Designing a minibinder for Cryptomonas ribosomal protein S6

The binder covers one face of a beta sheet in ribosomal protein S6 from an unclassified Cryptomonas, along with a neighboring loop and helix. This surface mixes hydrophobic side chains with many arginines and lysines. The 69-residue binder lays a helix across the sheet and runs a strand and loop along its edge.

Target sequence: MNVKNLSVVSYETVYLIKPDVSEEQLFKIIEHYQDMLMERGAKNIIVQNRGRRNLKYPIKKIKDSIYIQMNYDANGESVRLFEHSMKISEHVVRYLTVRCF

Starting binder: QPSSSSDRLIAAVEELLAANGLELPEGYELVHVGEDDDDEDPEEEIKDLLELAEFLIERFRREEERESQ

This is the structural model for those sequences.
Amino acid sequence: MNVKNLSVVSYETVYLIKPDVSEEQLFKIIEHYQDMLMERGAKNIIVQNRGRRNLKYPIKKIKDSIYIQMNYDANGESVRLFEHSMKISEHVVRYLTVRCF
Amino acid sequence: QPSSSSDRLIAAVEELLAANGLELPEGYELVHVGEDDDDEDPEEEIKDLLELAEFLIERFRREEERESQ
Repeated sequence: MNVKNLSVVSYETVYLIKPDVSEEQLFKIIEHYQDMLMERGAKNIIVQNRGRRNLKYPIKKIKDSIYIQMNYDANGESVRLFEHSMKISEHVVRYLTVRCF
Repeated sequence: QPSSSSDRLIAAVEELLAANGLELPEGYELVHVGEDDDDEDPEEEIKDLLELAEFLIERFRREEERESQ
């Protein structure tokens, strides 16, 4: 495949976690995603809990969520796997990633 | 090749952002490489993604103000 898919680029993902998870479960979810990225070679991982926030528009009838912001340097394959993991998660309501190139 | 539904969702979100006078900083782009369920209402999914995109844009603006003083 081409070189840009193997290049390390800066990403930011915001993911929303259902508000009914416990604090312990929240920490485990975040740690799981950090570990997943690190195992795939991601660097400079910064996690910020942006807190429980009301949604302007309910998402799947949920009116608030816990916003987690994660900044990391990774290749595109790692991001694809990370997003897939969030898609199938029972705890993540929605996610969105931006790429800095 | 990425799913065409993901590309269409990103394009729709970007179009709505632009219509509201919002855009990501230069050098940034939305990515959404996950697969969508065909059973979901696309209009609702676009609104969900739009809310997250607006959150990111507002955060970038706050960070630019802090750095610029």

Every structure here is computed, and every verdict on binding comes from those models rather than from measurement. Each round mutates the binder's working design, the best version so far, and is judged against it.

Is p.Leu49Glu, at a helix position resting against target Arg94, expected to enhance or reduce affinity? It is expected to reduce it sharply, and no reliable binding pose emerges. Although glutamate could pair with arginine, this spot probably needs leucine's hydrophobic bulk.

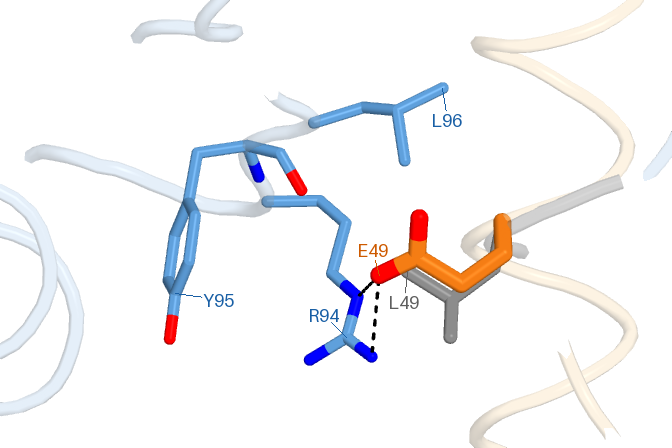
The site of p.Leu49Glu near target Arg94, Tyr95 and Leu96, with old side chains gray, new ones orange and target residues blue in all close-ups. Dashes in these pictures mark polar contacts in a single prediction; the text follows the consensus of the predictions, so the two can differ.

Would p.Glu45Ser, p.Ala53Trp and p.Arg59Pro likely compromise the binder's hold? Glu45 forms a salt bridge with target Arg94, Ala53 grazes target Leu96, and Arg59 bonds with target Glu12 and Gln69. Yes, likely severely, and the model finds no convincing placement. Proline may disrupt the helix, tryptophan may crowd it, and two charge pairs become impossible, but these effects cannot be separated.

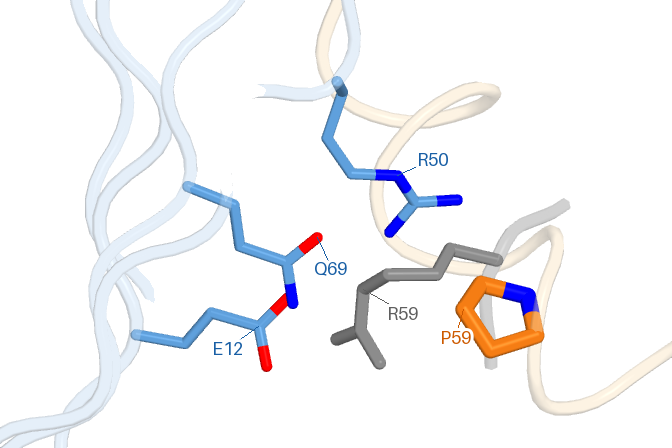
The site of p.Arg59Pro near target Glu12, Arg50 and Gln69.

Is combining p.Val31Glu, p.Glu35Ala and p.Leu49Gln an upgrade? Val31 lies against target Thr97 and Arg99, Glu35's backbone bonds to target Lys87, and Leu49 meets target Arg94. No, it is a steep predicted downgrade, without a dependable pose. Two hydrophobic contact residues turn polar, and the change at 49 echoes the first round.

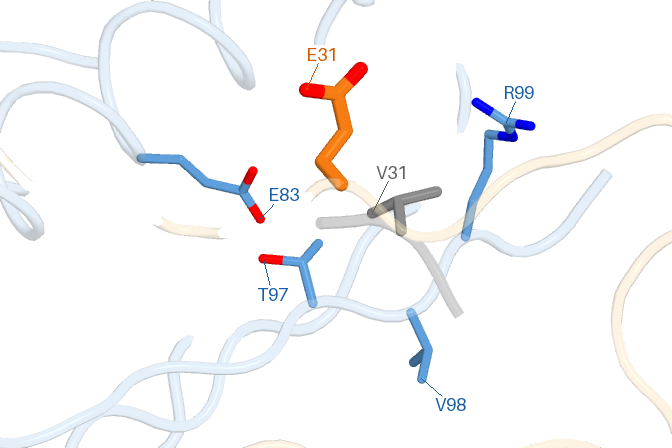
The p.Val31Glu variant laid onto the earlier design's pose, near target Glu83, Thr97, Val98 and Arg99.

How does p.Phe55Trp compare with the working design, whose phenylalanine sits among target Val14, Arg50, Arg53 and Tyr67? It probably outperforms it, and is carried forward. Tryptophan keeps the same partners, and its broader ring plausibly covers them more fully, since aromatic faces stack well against arginine. Binder Val31 and Leu56 also reach target Val98, while Leu56 leaves target Glu12.

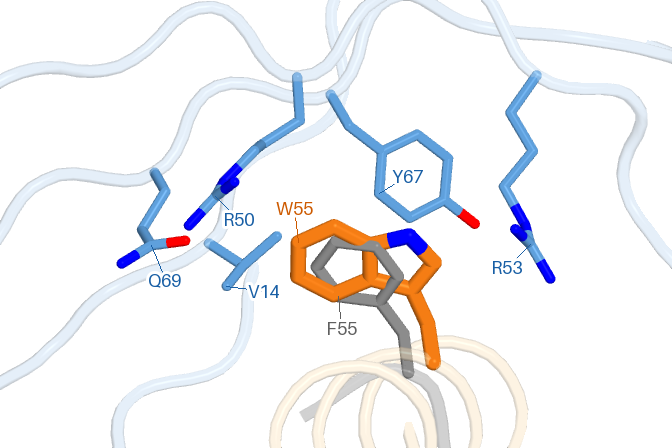
p.Phe55Trp among target Val14, Arg50, Arg53 and Tyr67.

Are p.Leu49Phe, p.Leu50Gln and p.Ala53Arg expected to enhance or reduce affinity? Leu49 contacts target Arg94, Leu50 has no lasting partner, and Ala53 brushes target Leu96. A large reduction is expected, with the binder's position left uncertain. Perhaps shape matters at 49 as well as hydrophobicity, though a long cation at 53 could equally be responsible.

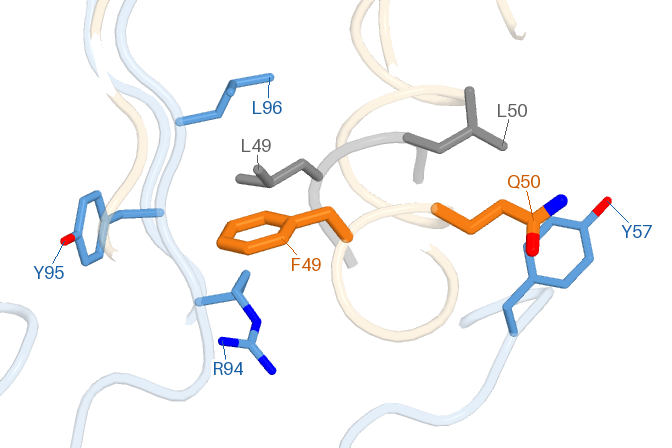
The sites of p.Leu49Phe and p.Leu50Gln near target Tyr57, Arg94, Tyr95 and Leu96.

Would p.Glu35Leu and p.Arg59Tyr likely weaken the hold? Glu35 bonds through its backbone to target Lys87, while Arg59 pairs with target Glu12, bonds to Gln69 and sits near the like-charged Arg50. Yes, a weaker hold is predicted. Leu35 preserves the backbone bond, and Tyr59 hydrogen-bonds to target Arg50 and leans on Gln69. The lost salt bridge to target Glu12 is a plausible cost.

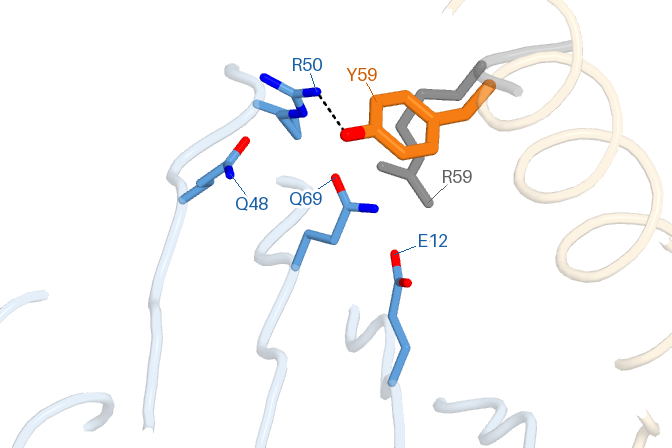
p.Arg59Tyr near target Glu12, Arg50 and Gln69.

Is p.Arg59Tyr an upgrade when joined by p.Glu51Ala and p.Glu63Ser? Besides Arg59's link to target Glu12, this involves Glu51, which lines the target's Leu55 to Tyr57 loop and bonds to its backbone, and Glu63, paired with target Arg50. No, the models indicate a downgrade. Tyr59 again bonds to target Arg50, but Ala51 only skims the loop and Ser63 loses contact. Several polar anchors disappear together, which may explain it.

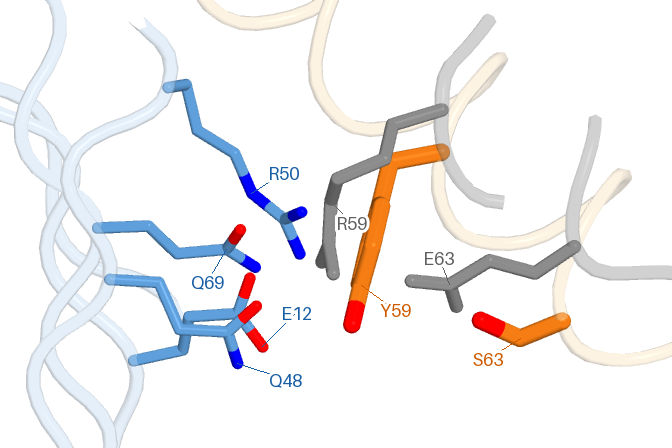
p.Arg59Tyr and p.Glu63Ser near target Glu12, Arg50 and Gln69.

How do p.Gly34Asp and p.Leu52Ile compare with the working design? Gly34 hardly reaches target Glu83, while Leu52 sits on target Leu16, Tyr67 and Arg94 through Leu96. The pair probably outperforms it, and both are kept. Asp34 makes a backbone hydrogen bond to target Glu83, and Ile52 trades target Tyr67 for Val14. Either a better anchored loop or a snugger hydrophobic fit could account for the gain.

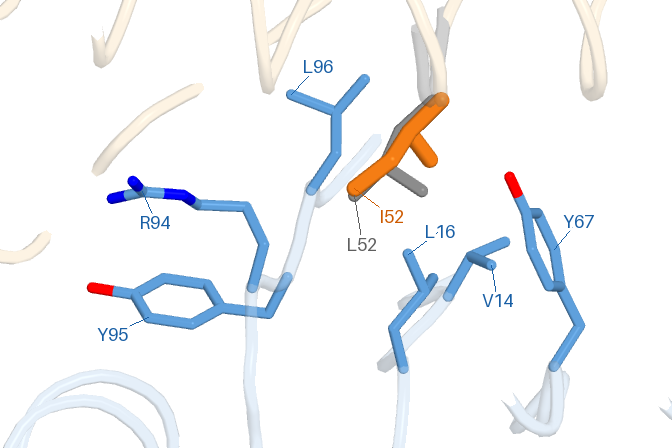
p.Leu52Ile among target Val14, Leu16, Tyr67, Arg94, Tyr95 and Leu96.

Are p.Asp38Thr, p.Asp48Tyr and p.Leu56Thr expected to enhance or reduce affinity? Asp38 has no regular partner, Asp48 touches target Ile59 and pairs with Arg94, and Leu56 contacts target Val98. Neither is expected, so the working design stands. Tyr48 spreads over target Ile59, Val93 and Arg94, Thr56 grazes target Glu12 and Val14, and Thr38 stays free. The ring's packing may offset the contacts given up.

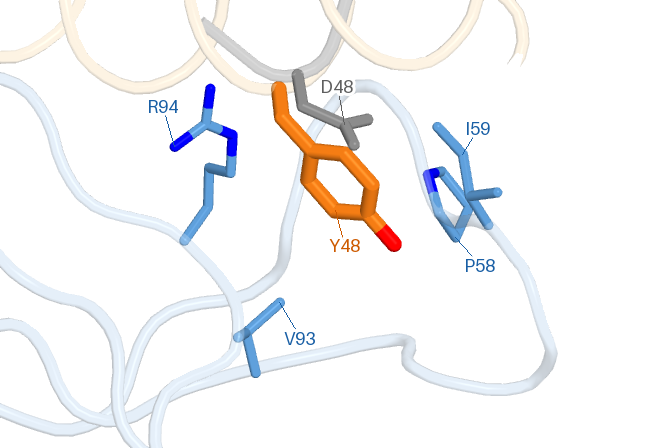
p.Asp48Tyr near target Ile59, Val93 and Arg94.

Would p.Glu29Asp, p.Glu40Asp and p.Ala53Ile likely compromise the hold? Glu29 and Glu40 form salt bridges with target Arg99 and Arg94, respectively, and Ala53 skims target Leu96. Yes, probably badly. Asp29 retains its bridge and Ile53 settles on target Leu96, but Asp40 loses contact, as does the backbone bond from binder Asp34 to target Glu83. The shorter acid at 40 may lack reach, or isoleucine may nudge the helix.

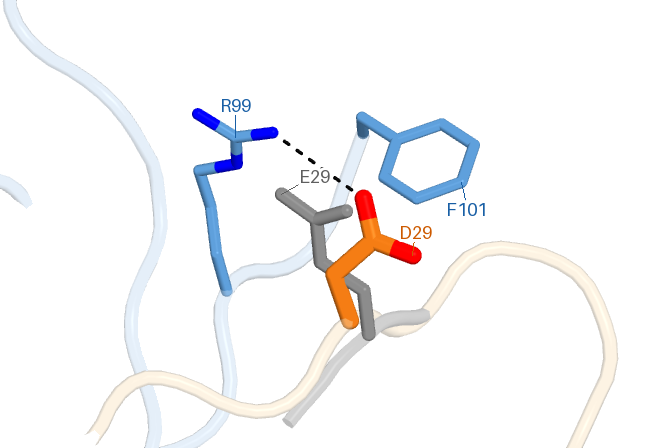
p.Glu29Asp near target Arg99 and Phe101.

Is the set p.Leu30Ile, p.His32Leu and p.Glu45Met an upgrade? Leu30 rests on target Leu96, His32 on target Tyr95, and Glu45 by now only brushes target Arg94. Yes, it is a predicted upgrade, and all three stay. The replacements touch the target only lightly: Ile30 at Leu96 through Val98, Leu32 at Glu83 and Met45 at Arg94. These contacts do not explain the improvement.

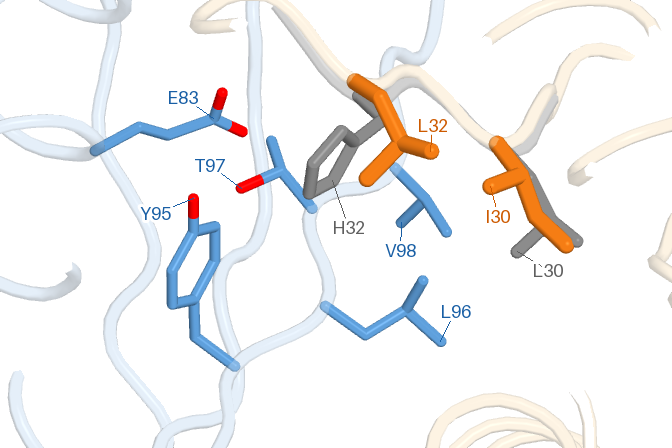
p.Leu30Ile and p.His32Leu near target Glu83 and Tyr95 through Val98.

How do p.Gly27Leu and p.Glu29Gln compare with the working design? Gly27 and Glu29 pair backbone to backbone with target Phe101 and Arg99, and Glu29 adds a salt bridge to that arginine. They probably underperform it. Both backbone bonds survive and both new side chains touch target Phe101, but neutral glutamine forfeits the bridge. That loss, or the loss of glycine's flexibility, may outweigh the added packing.

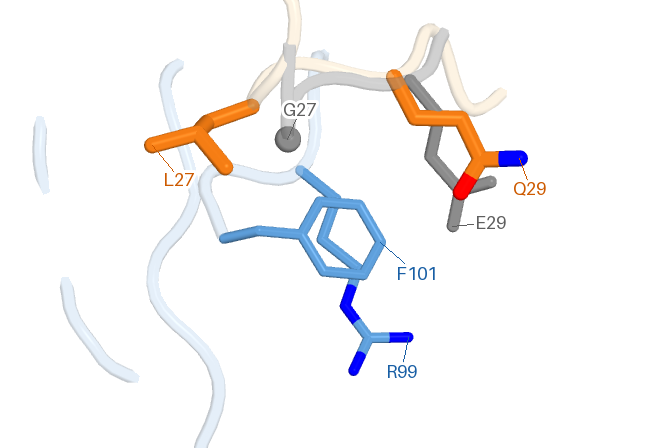
p.Gly27Leu and p.Glu29Gln beside target Arg99 and Phe101.

Are p.Glu40His and p.Glu51Pro expected to enhance or reduce affinity? Glu40 pairs with target Lys60 and Arg94, and Glu51 hydrogen-bonds to the backbone of target Lys56. They are expected to reduce it greatly. His40 finds no stable partner, Pro51 touches target Tyr57 and Ile59 without that bond, and binder Asp34 leaves target Glu83. Removing two acids from a basic surface probably hurts, and proline may also distort the helix.

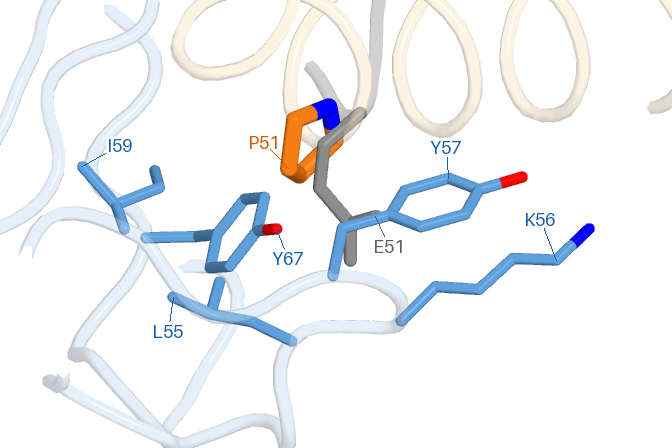
p.Glu51Pro near target Leu55, Lys56, Tyr57 and Ile59.

Would p.Glu29Ala, p.Glu51Trp and p.Ala53Val likely loosen the hold? Glu29 pairs with target Arg99, Glu51 grips target Leu55 and Lys56, and Ala53 grazes target Leu96. Yes, considerable loosening is predicted. Ala29 loses the salt bridge and Val53 has no steady contact. Trp51 lands on target Val14, Leu16 and Arg94 through Leu96, the patch used by binder Ile52, suggesting that the helix has shifted.

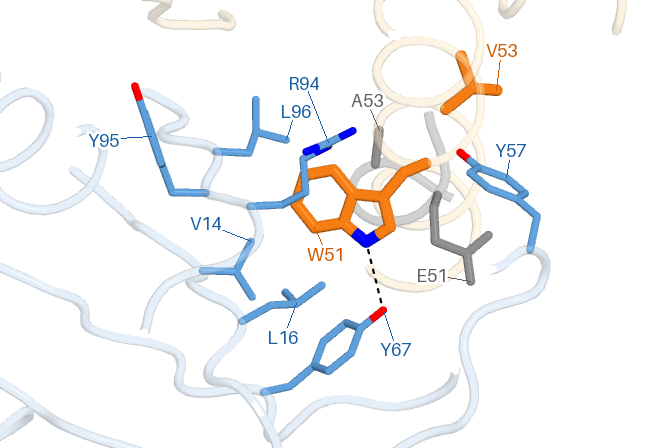
p.Glu51Trp and p.Ala53Val near target Val14, Leu16, Arg94, Tyr95 and Leu96.

Is combining p.Val33Glu, p.Ile52Tyr and p.Ala53Ser an upgrade? Val33 meets target Val79, Arg80 and Glu83, Ile52 fills the sheet's hydrophobic patch, and Ala53 borders target Leu96. No, it is a major predicted downgrade, with no trustworthy pose. Tyrosine may be too large for its site, and the new glutamate could repel target Glu83.

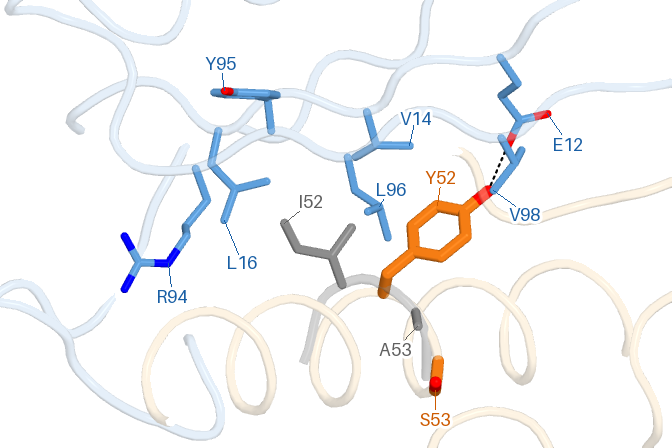
The sites of p.Ile52Tyr and p.Ala53Ser near target Val14, Leu16, Arg94, Tyr95 and Leu96.

How do p.Tyr28His, p.Val33Ala and p.Leu56Gln compare with the working design? Tyr28 touches target Cys100, Val33 lies against the target helix at Val79, Arg80 and Glu83, and Leu56 touches target Val98. They probably outperform it, and all are adopted. His28 adds target Val98, Ala33 keeps a backbone bond to target Glu83, and Gln56 hydrogen-bonds to target Glu12 while contacting Val14. Binder Asp36 also gains a backbone bond to target Lys87. The new bonds may help, though no single mutation can be credited.

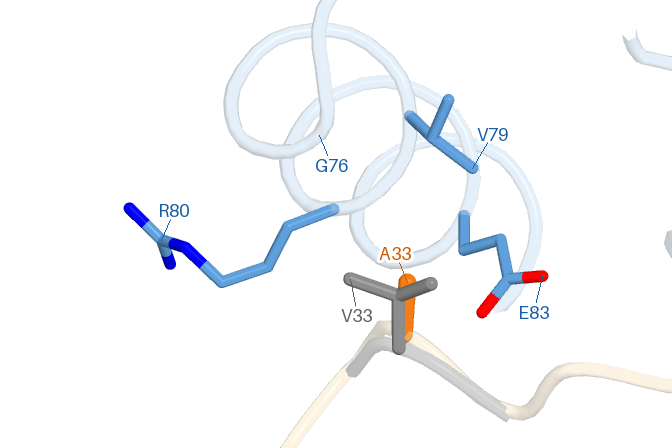
p.Val33Ala near target Val79, Arg80 and Glu83.

Is p.Asp48Ser, replacing a residue that touches target Ile59 and forms a salt bridge with Arg94, expected to enhance or reduce affinity? It is expected to do neither, and is not retained. Serine keeps both neighbors and hydrogen-bonds to the arginine. Together with the earlier tyrosine, this suggests that charge is dispensable at 48.

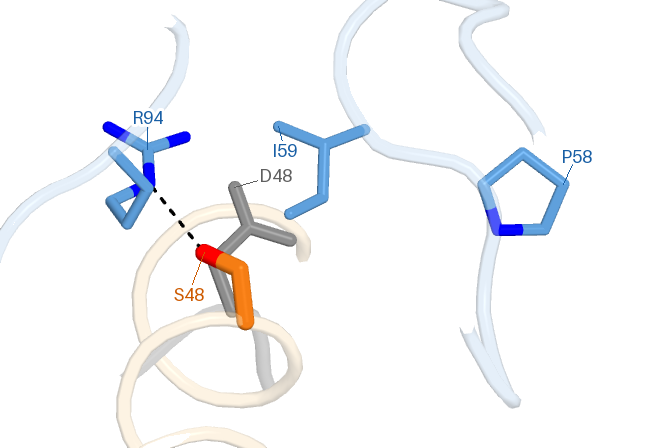
p.Asp48Ser near target Pro58, Ile59 and Arg94.

Would p.Ile46Val, at a helix position with no lasting target contact, likely compromise the hold? That is unlikely; the hold probably stays the same, and isoleucine remains. Valine also stays clear of the target, so losing one carbon presumably matters little.

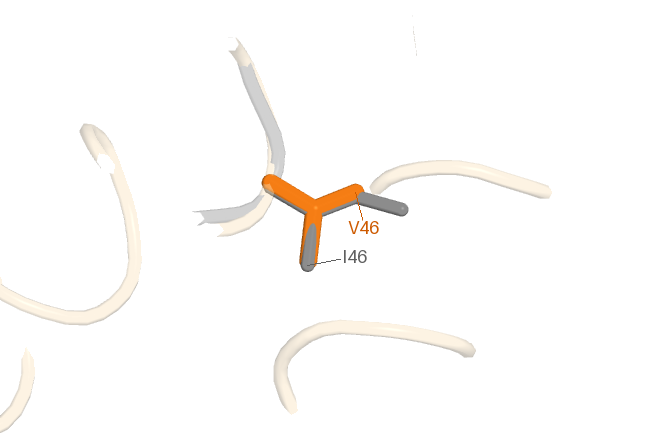
p.Ile46Val, with no target residue close enough to draw.

Is the set p.Glu44Asp, p.Lys47Arg and p.Asp48Ser an upgrade? Glu44 has no steady partner, Lys47 rests on target Tyr57, and Asp48 pairs with target Arg94. No, it is more of a predicted sidegrade, and is set aside. Asp44 brushes target Arg94, Ser48 hydrogen-bonds to it, and Arg47 still meets target Tyr57. These swaps seem to preserve enough of the original chemistry.

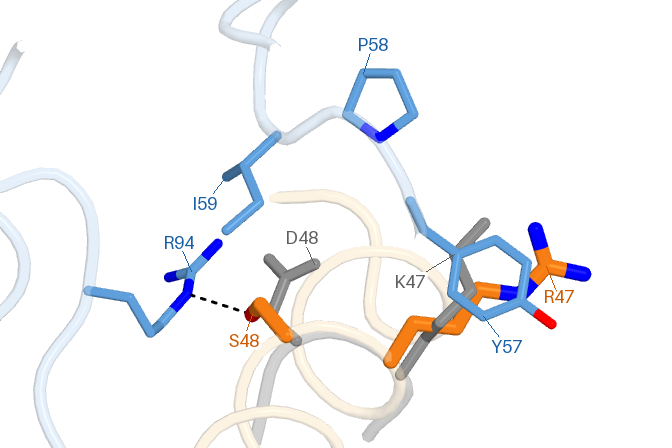
p.Lys47Arg and p.Asp48Ser near target Tyr57, Ile59 and Arg94.

The best design overall carries p.Tyr28His, p.Leu30Ile, p.His32Leu, p.Val33Ala, p.Gly34Asp, p.Glu45Met, p.Leu52Ile, p.Phe55Trp and p.Leu56Gln. It is predicted to bind far better than the starting binder, with a confidently modelled interface.

Final binder: QPSSSSDRLIAAVEELLAANGLELPEGHEIVLADEDDDDEDPEEMIKDLLEIAEWQIERFRREEERESQ

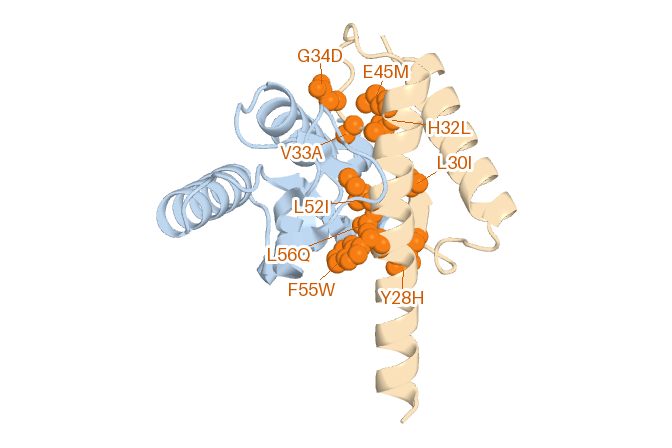
The final complex, with the target pale blue, the binder pale orange and side chains that differ from the start as orange spheres.

What does this target want from a binder? The predictions favor a helix with aliphatic side chains at 49 and 52 over the target's Leu96 region, and a broad aromatic at 55 among target Val14, Arg50, Arg53 and Tyr67. Tryptophan at 55 is the only gain traced to one mutation. Along the sheet's edge, binder residues 27, 29 and 31 pair with the target backbone, followed by a small residue at 33 and an aspartate at 34 against the target helix.

Around this core, the models favor glutamates at binder positions 29, 40, 51 and 63, facing target Arg99, Lys60 and Arg94, the Lys56 backbone, and Arg50, respectively. Binder Arg59 and Gln56 complement target Glu12. Positions 44 and 46 through 48 appear tolerant of the changes tried. The predictions argue against glutamate at 49 and, less directly, against helix prolines, bulky aromatics at 51 or 52, and replacing Ala53, since those changes are tested only alongside others.